The target is a DUF5678 domain-containing protein from Gammaproteobacteria. Its site combines nonpolar helical residues, including phenylalanines, with charged side chains and neighbouring strands and loops.

Target sequence: MNAKKEVDDNFNFFKTQLSDFKKNHLNQYALLHKKQVSGFYESENDAIQIGMKDYGEGCFSVQKVASTNIELGYQSYVIF

The first working design is a 68-residue minibinder: SQELINRLMDILLKMQFVQNYINQMIRYIEQQGGGENAEERIEKYRQIYKEWMSELEEEEEEVLKKLQ

Computed backbone of the complex, before any changes:
Amino acid sequence: MNAKKEVDDNFNFFKTQLSDFKKNHLNQYALLHKKQVSGFYESENDAIQIGMKDYGEGCFSVQKVASTNIELGYQSYVIF
Amino acid sequence: SQELINRLMDILLKMQFVQNYINQMIRYIEQQGGGENAEERIEKYRQIYKEWMSELEEEEEEVLKKLQ
């Protein structure tokens, strides 16, 4: 329950910040907690381990700062 | 309409965000060596994934119908 709200809140926050994050953190992993970024990491696993240590399961999310839909996890979706 | 296309892109991005979160949690559980509760925890994440994705898939279907 709390995890869904955390992920939803972080998704909406991340969308608003992506263009700024791309300027200096492209291809890094953002550690997100309560609608804020607490750090950027070169390794997805490092960000997850830190999130577990600092915030606990269900209290953070990790998202790659990517420049394209493919890099953000979109598959072969084509925009008309 | 551009508004409907923007909604569709937003839904699809959120699906990937949810998928990434669930996969990250399952992988974390597996990396801890499993433990006695691991399969139960992993199954809970699979159920959460199904519930979240079902809601988003309904929203996606509604938008696709309007684009028709």

All structures and binding outcomes here are computed rather than measured.

Is predicted binding preserved, improved, or reduced following the binder change Q16E?

Prediction: Preserved. In the binder's first helix, Gln16 rests against target Gly73, whereas Glu16 meets target Thr68 in a shifted pose. The working design stays.

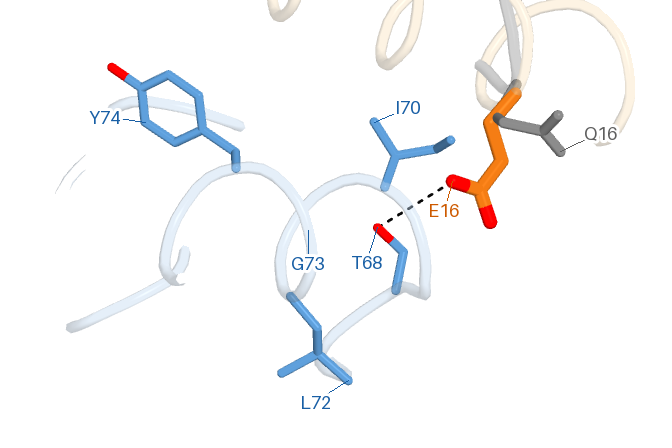
Q16E (old side chain gray, new orange) with target Thr68 and Gly73 in blue. Dashes in these pictures mark polar contacts in a single prediction; the text follows the consensus of the predictions, so the two can differ.

Can Q24K be regarded as beneficial for modelled engagement?

Prediction: No, it is highly detrimental. First-helix Gln24 lies against target Ile48 and hydrogen-bonds to target Glu44 and the Val62 backbone. Lysine gains a salt bridge to Glu44 but leaves Ile48 and Val62 as the pose shifts. The amide's fit apparently matters more than charge pairing.

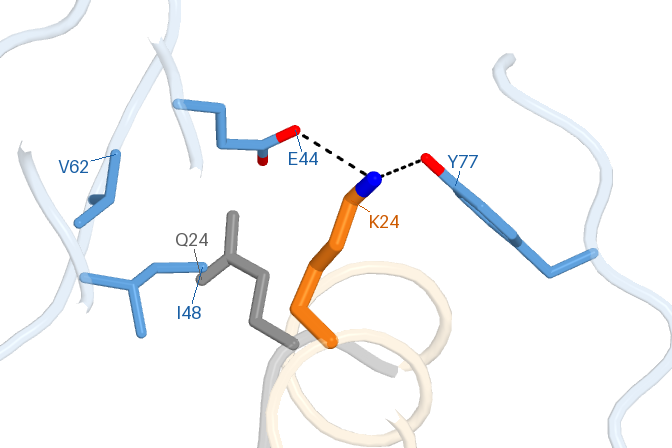
Q24K with target Glu44, Ile48 and Val62.

Does I5F undermine the working design's predicted binding?

Prediction: No, it keeps pace. Binder Ile5, early in the first helix, has no steady partner. Phenylalanine reaches target Phe80 without evident benefit and is not kept.

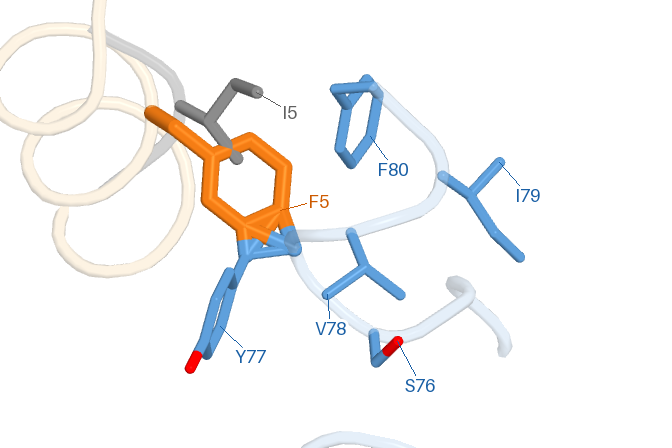
I5F with target Tyr77 and Phe80.

True or false: with Q31M+Y45N, expected binding falls below the working design's.

Prediction: True, it binds less well. Binder position 31 only grazes the target either way. In the second helix, Asn45 keeps tyrosine's hydrogen bond to target Glu57 but loses its packing. That may contribute, though neither change is tested alone.

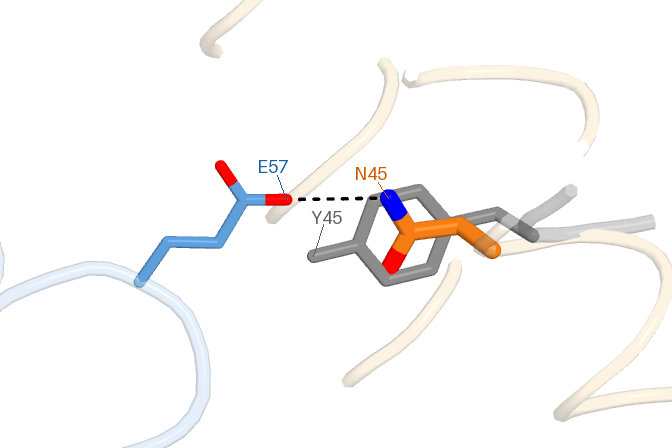
Y45N with target Glu57.

Is modelled complex formation favoured or disfavoured by R41F+Y45F?

Prediction: Disfavoured. The binder's second helix holds target Glu57 through a salt bridge from Arg41 and a hydrogen bond from Tyr45. Phenylalanines supply neither, which plausibly leaves that carboxylate short of polar partners.

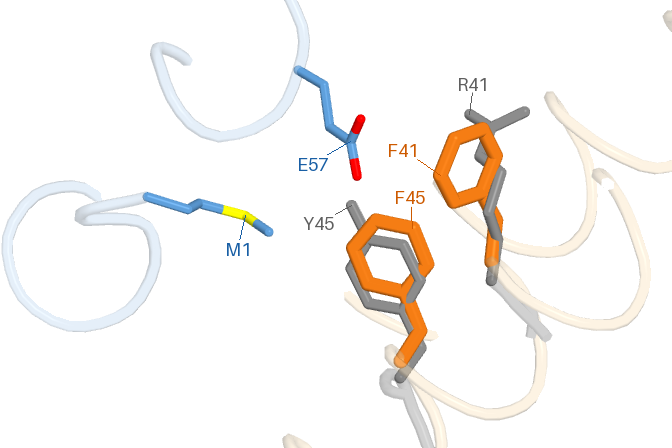
R41F+Y45F with target Met1 and Glu57.

What is the computed verdict on Q31N: tighter, looser, or the same binding?

Prediction: The same. Binder Gln31 skims target Asn45 and Gln49, and the shorter amide skims only Asn45. Little seems at stake at this edge, and the working design stays.

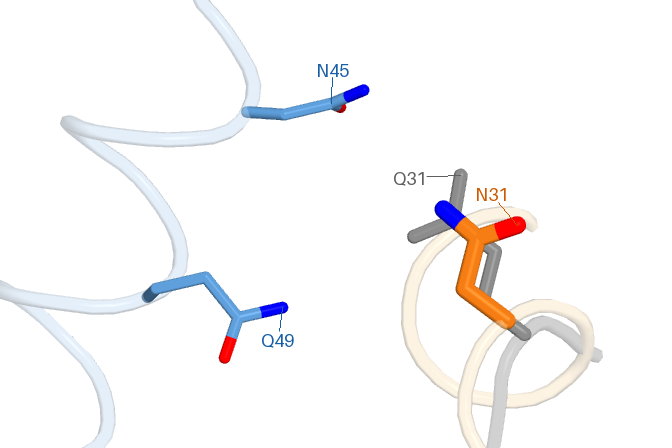
Q31N with target Asn45 and Gln49.

Does Y45D+W52L preserve, improve, or reduce predicted binding?

Prediction: It reduces it. Binder Asp45 puts a negative charge beside target Glu57. Further along the second helix, Leu52 keeps tryptophan's contacts with target Lys4 and Val7 but loses Ala3. Repulsion is a likely cost, though this mutant does not isolate it.

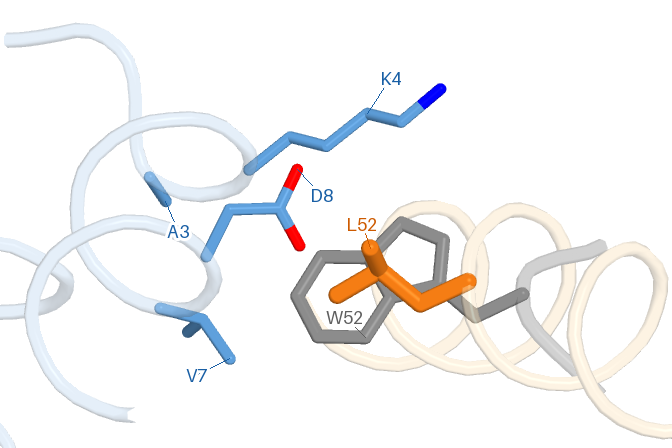
W52L with target Ala3, Lys4 and Val7.

Can L12A+R41W be expected to benefit engagement of the target?

Prediction: No, it is strongly detrimental. Shortening binder Leu12 removes its packing against target Tyr77, while tryptophan at 41 only brushes target Glu57, where arginine makes a salt bridge. Either loss, or both, could be responsible.

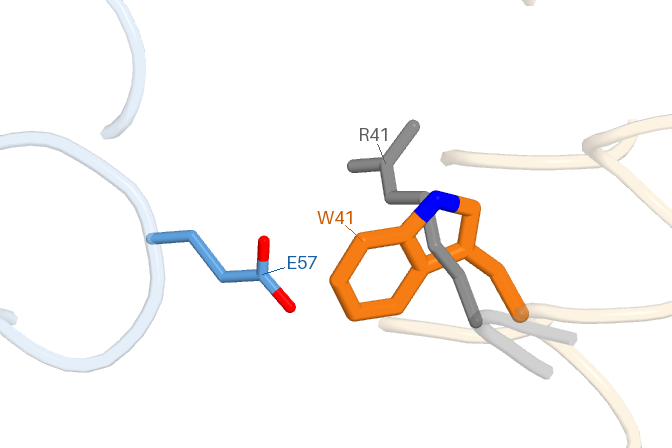
R41W with target Glu57.

Does D10E+Y45M undermine the working design's modelled hold on the target?

Prediction: No, it keeps pace. Binder Glu10 retains aspartate's salt bridge to target Lys15. Binder Met45 hardly reaches target Glu57, so tyrosine's hydrogen bond is dispensable here, perhaps offset by a new one from binder Gln31 to target Asn45. Neither change is kept.

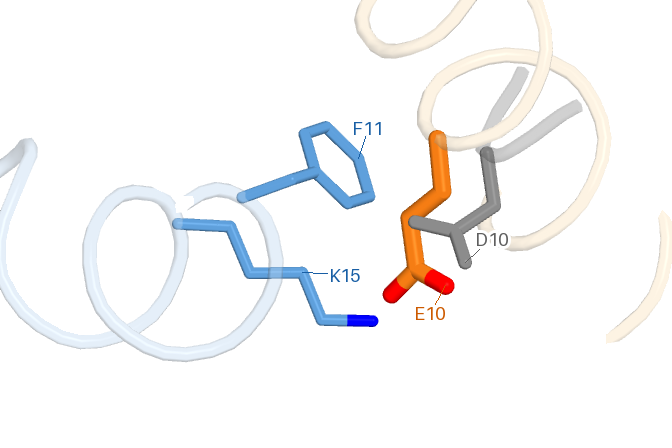
D10E with target Phe11 and Lys15.

True or false: with F17H+R41E, the binder is predicted to bind less well.

Prediction: False; it binds about as well. First-helix Phe17 touches target Asn10, Phe11, Phe14 and Gln63, whereas histidine touches Val7 and Phe11. Binder Glu41 loses arginine's bridge to target Glu57, but binder Lys44 takes it over, possibly compensating. The starting sequence remains the working design.

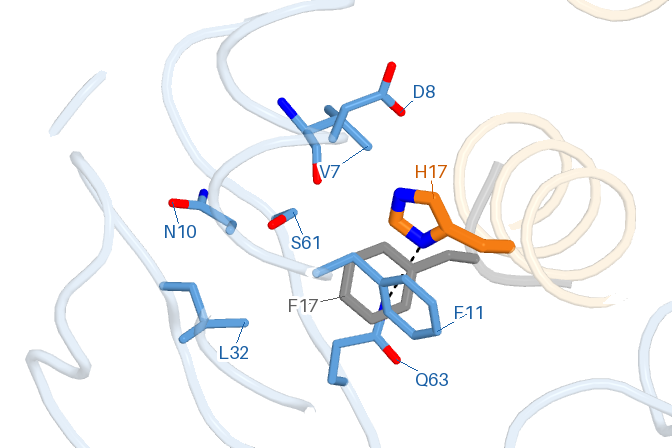
F17H with target Val7, Asn10, Phe11 and Gln63.

Is computed complex formation favoured or disfavoured by L13F+Y28W?

Prediction: Favoured. In the first helix, Phe13 keeps leucine's contacts with target Phe11 and Lys15 and adds Phe14, suggesting that a ring suits this aromatic patch. Binder Trp28 covers target Gln49 and Met52 but lacks tyrosine's contact with Ile48. The credit cannot be divided, and both changes enter the working design.

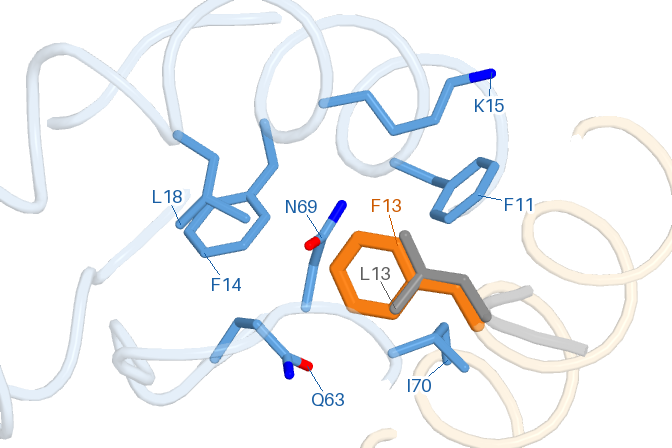
L13F with target Phe11, Phe14 and Lys15.

Does D10Y+K14F give tighter, looser, or the same predicted binding?

Prediction: Looser. Binder Asp10 and Lys14 form salt bridges with target Lys15 and Asp8, respectively. Both new rings lie against target Phe11, and Tyr10 hydrogen-bonds to target Asn12, but the bridges disappear. These contacts seem poor substitutes beside charged target residues.

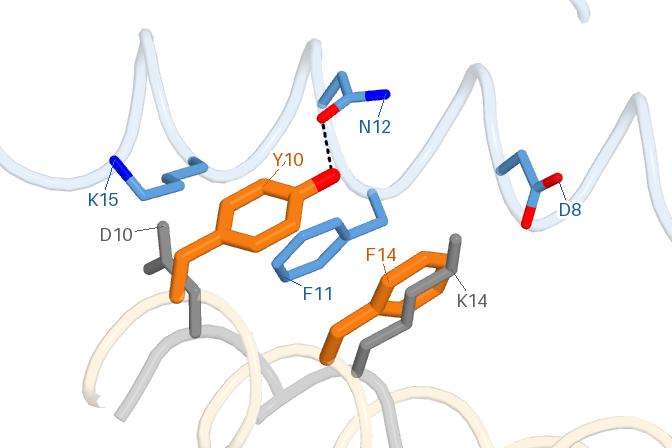
D10Y+K14F with target Asp8, Phe11, Asn12 and Lys15.

Is modelled binding preserved, improved, or reduced following K14H?

Prediction: Improved. Binder His14 replaces lysine's salt bridge to target Asp8 with a hydrogen bond and still touches target Phe11. A polar ring may suit both neighbours, although new contacts elsewhere, including binder Gln16 with the target Asn69 backbone, could contribute. The change is carried forward.

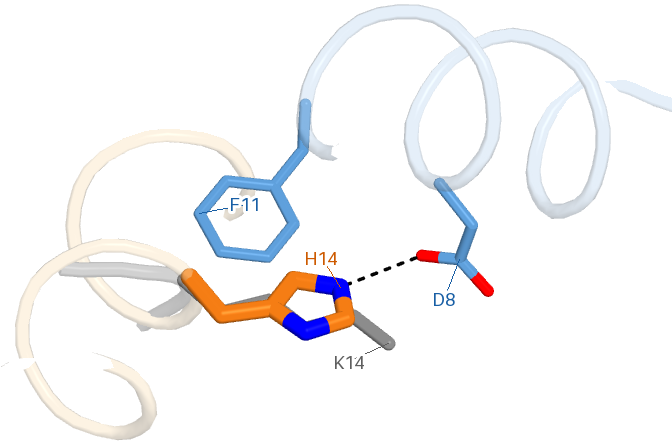
K14H with target Asp8 and Phe11.

Can Y21F be regarded as beneficial for predicted engagement?

Prediction: No, it is detrimental. Either ring at this first-helix position touches target Val7 and Gly58, and phenylalanine adds Ala3, so local packing does not explain the decline. The hydroxyl may help position the binder, since without it the hydrogen bond from binder Gln16 to target Asn69 is lost.

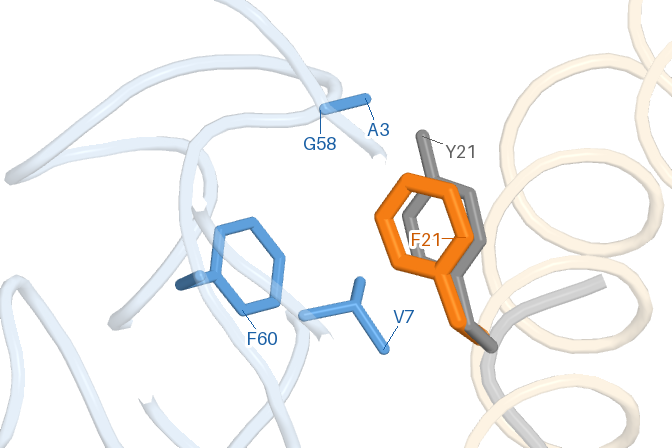
Y21F with target Ala3, Val7 and Gly58.

Does M9E undermine the working design's expected binding?

Prediction: No, it keeps pace. First-helix Met9 leans on target Ile70, which glutamate scarcely reaches. A new hydrogen bond from binder Arg27 to target Asn45 may balance the lost packing. Methionine stays.

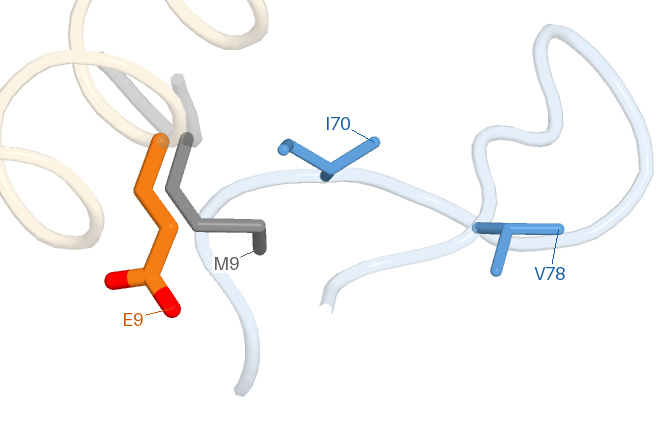
M9E with target Ile70 and Val78.

True or false: with Q16E+W52S, predicted binding falls short of the working design's.

Prediction: False; it binds better now. Binder Glu16 gives up glutamine's hydrogen bond to target Asn69 and packing against Tyr74, while Ser52 sheds tryptophan's packing against target Ala3, Lys4 and Val7. These losses do not explain the gain, but the shifted pose might: binder Phe13 now reaches target Thr68, and binder Phe17 reaches target Val7 and Ser61. Q16E alone is neutral in an earlier background, which cannot settle the credit here. Both changes are kept.

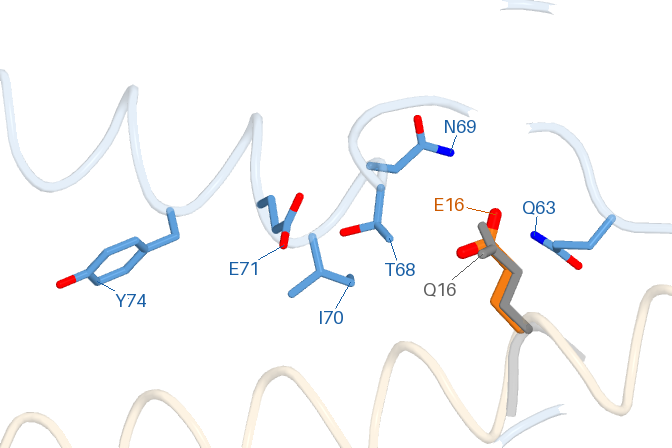
Q16E with target Thr68, Asn69 and Tyr74.

The best design overall carries L13F+K14H+Q16E+Y28W+W52S and is predicted to bind far better than the start.

Final sequence: SQELINRLMDILFHMEFVQNYINQMIRWIEQQGGGENAEERIEKYRQIYKESMSELEEEEEEVLKKLQ

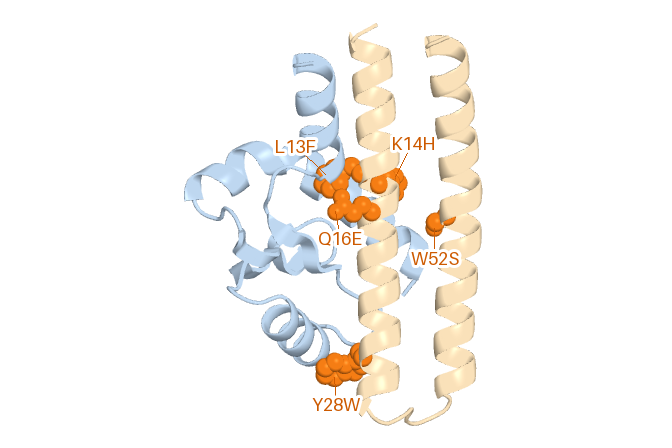
The final complex, with the target pale blue, the binder pale orange and the changed side chains as orange spheres.

The predictions favour a binder whose first helix lays aromatic side chains along the site: Phe13 and Phe17 against target Phe11 and Phe14, and Trp28 against target Ile48 and Met52. Polar groups accompany them. Binder Gln24 hydrogen-bonds to target Glu44 and the Val62 backbone, binder His14 to target Asp8, and binder Tyr21, in the final model, to the target Gly58 backbone. Around these, binder Asp10, Arg27, Arg41 and Glu55 pair with target Lys15, Glu44, Glu57 and Lys4, respectively. Binder position 52 need not be large, at least alongside Glu16.

The clearest binder changes to avoid are lysine at 24 and removal of the hydroxyl at 21. With less certainty, because the changes come in pairs, the predictions also disfavour aromatics at 41, small polar or acidic residues at 45, and replacing both charges at 10 and 14 with large rings.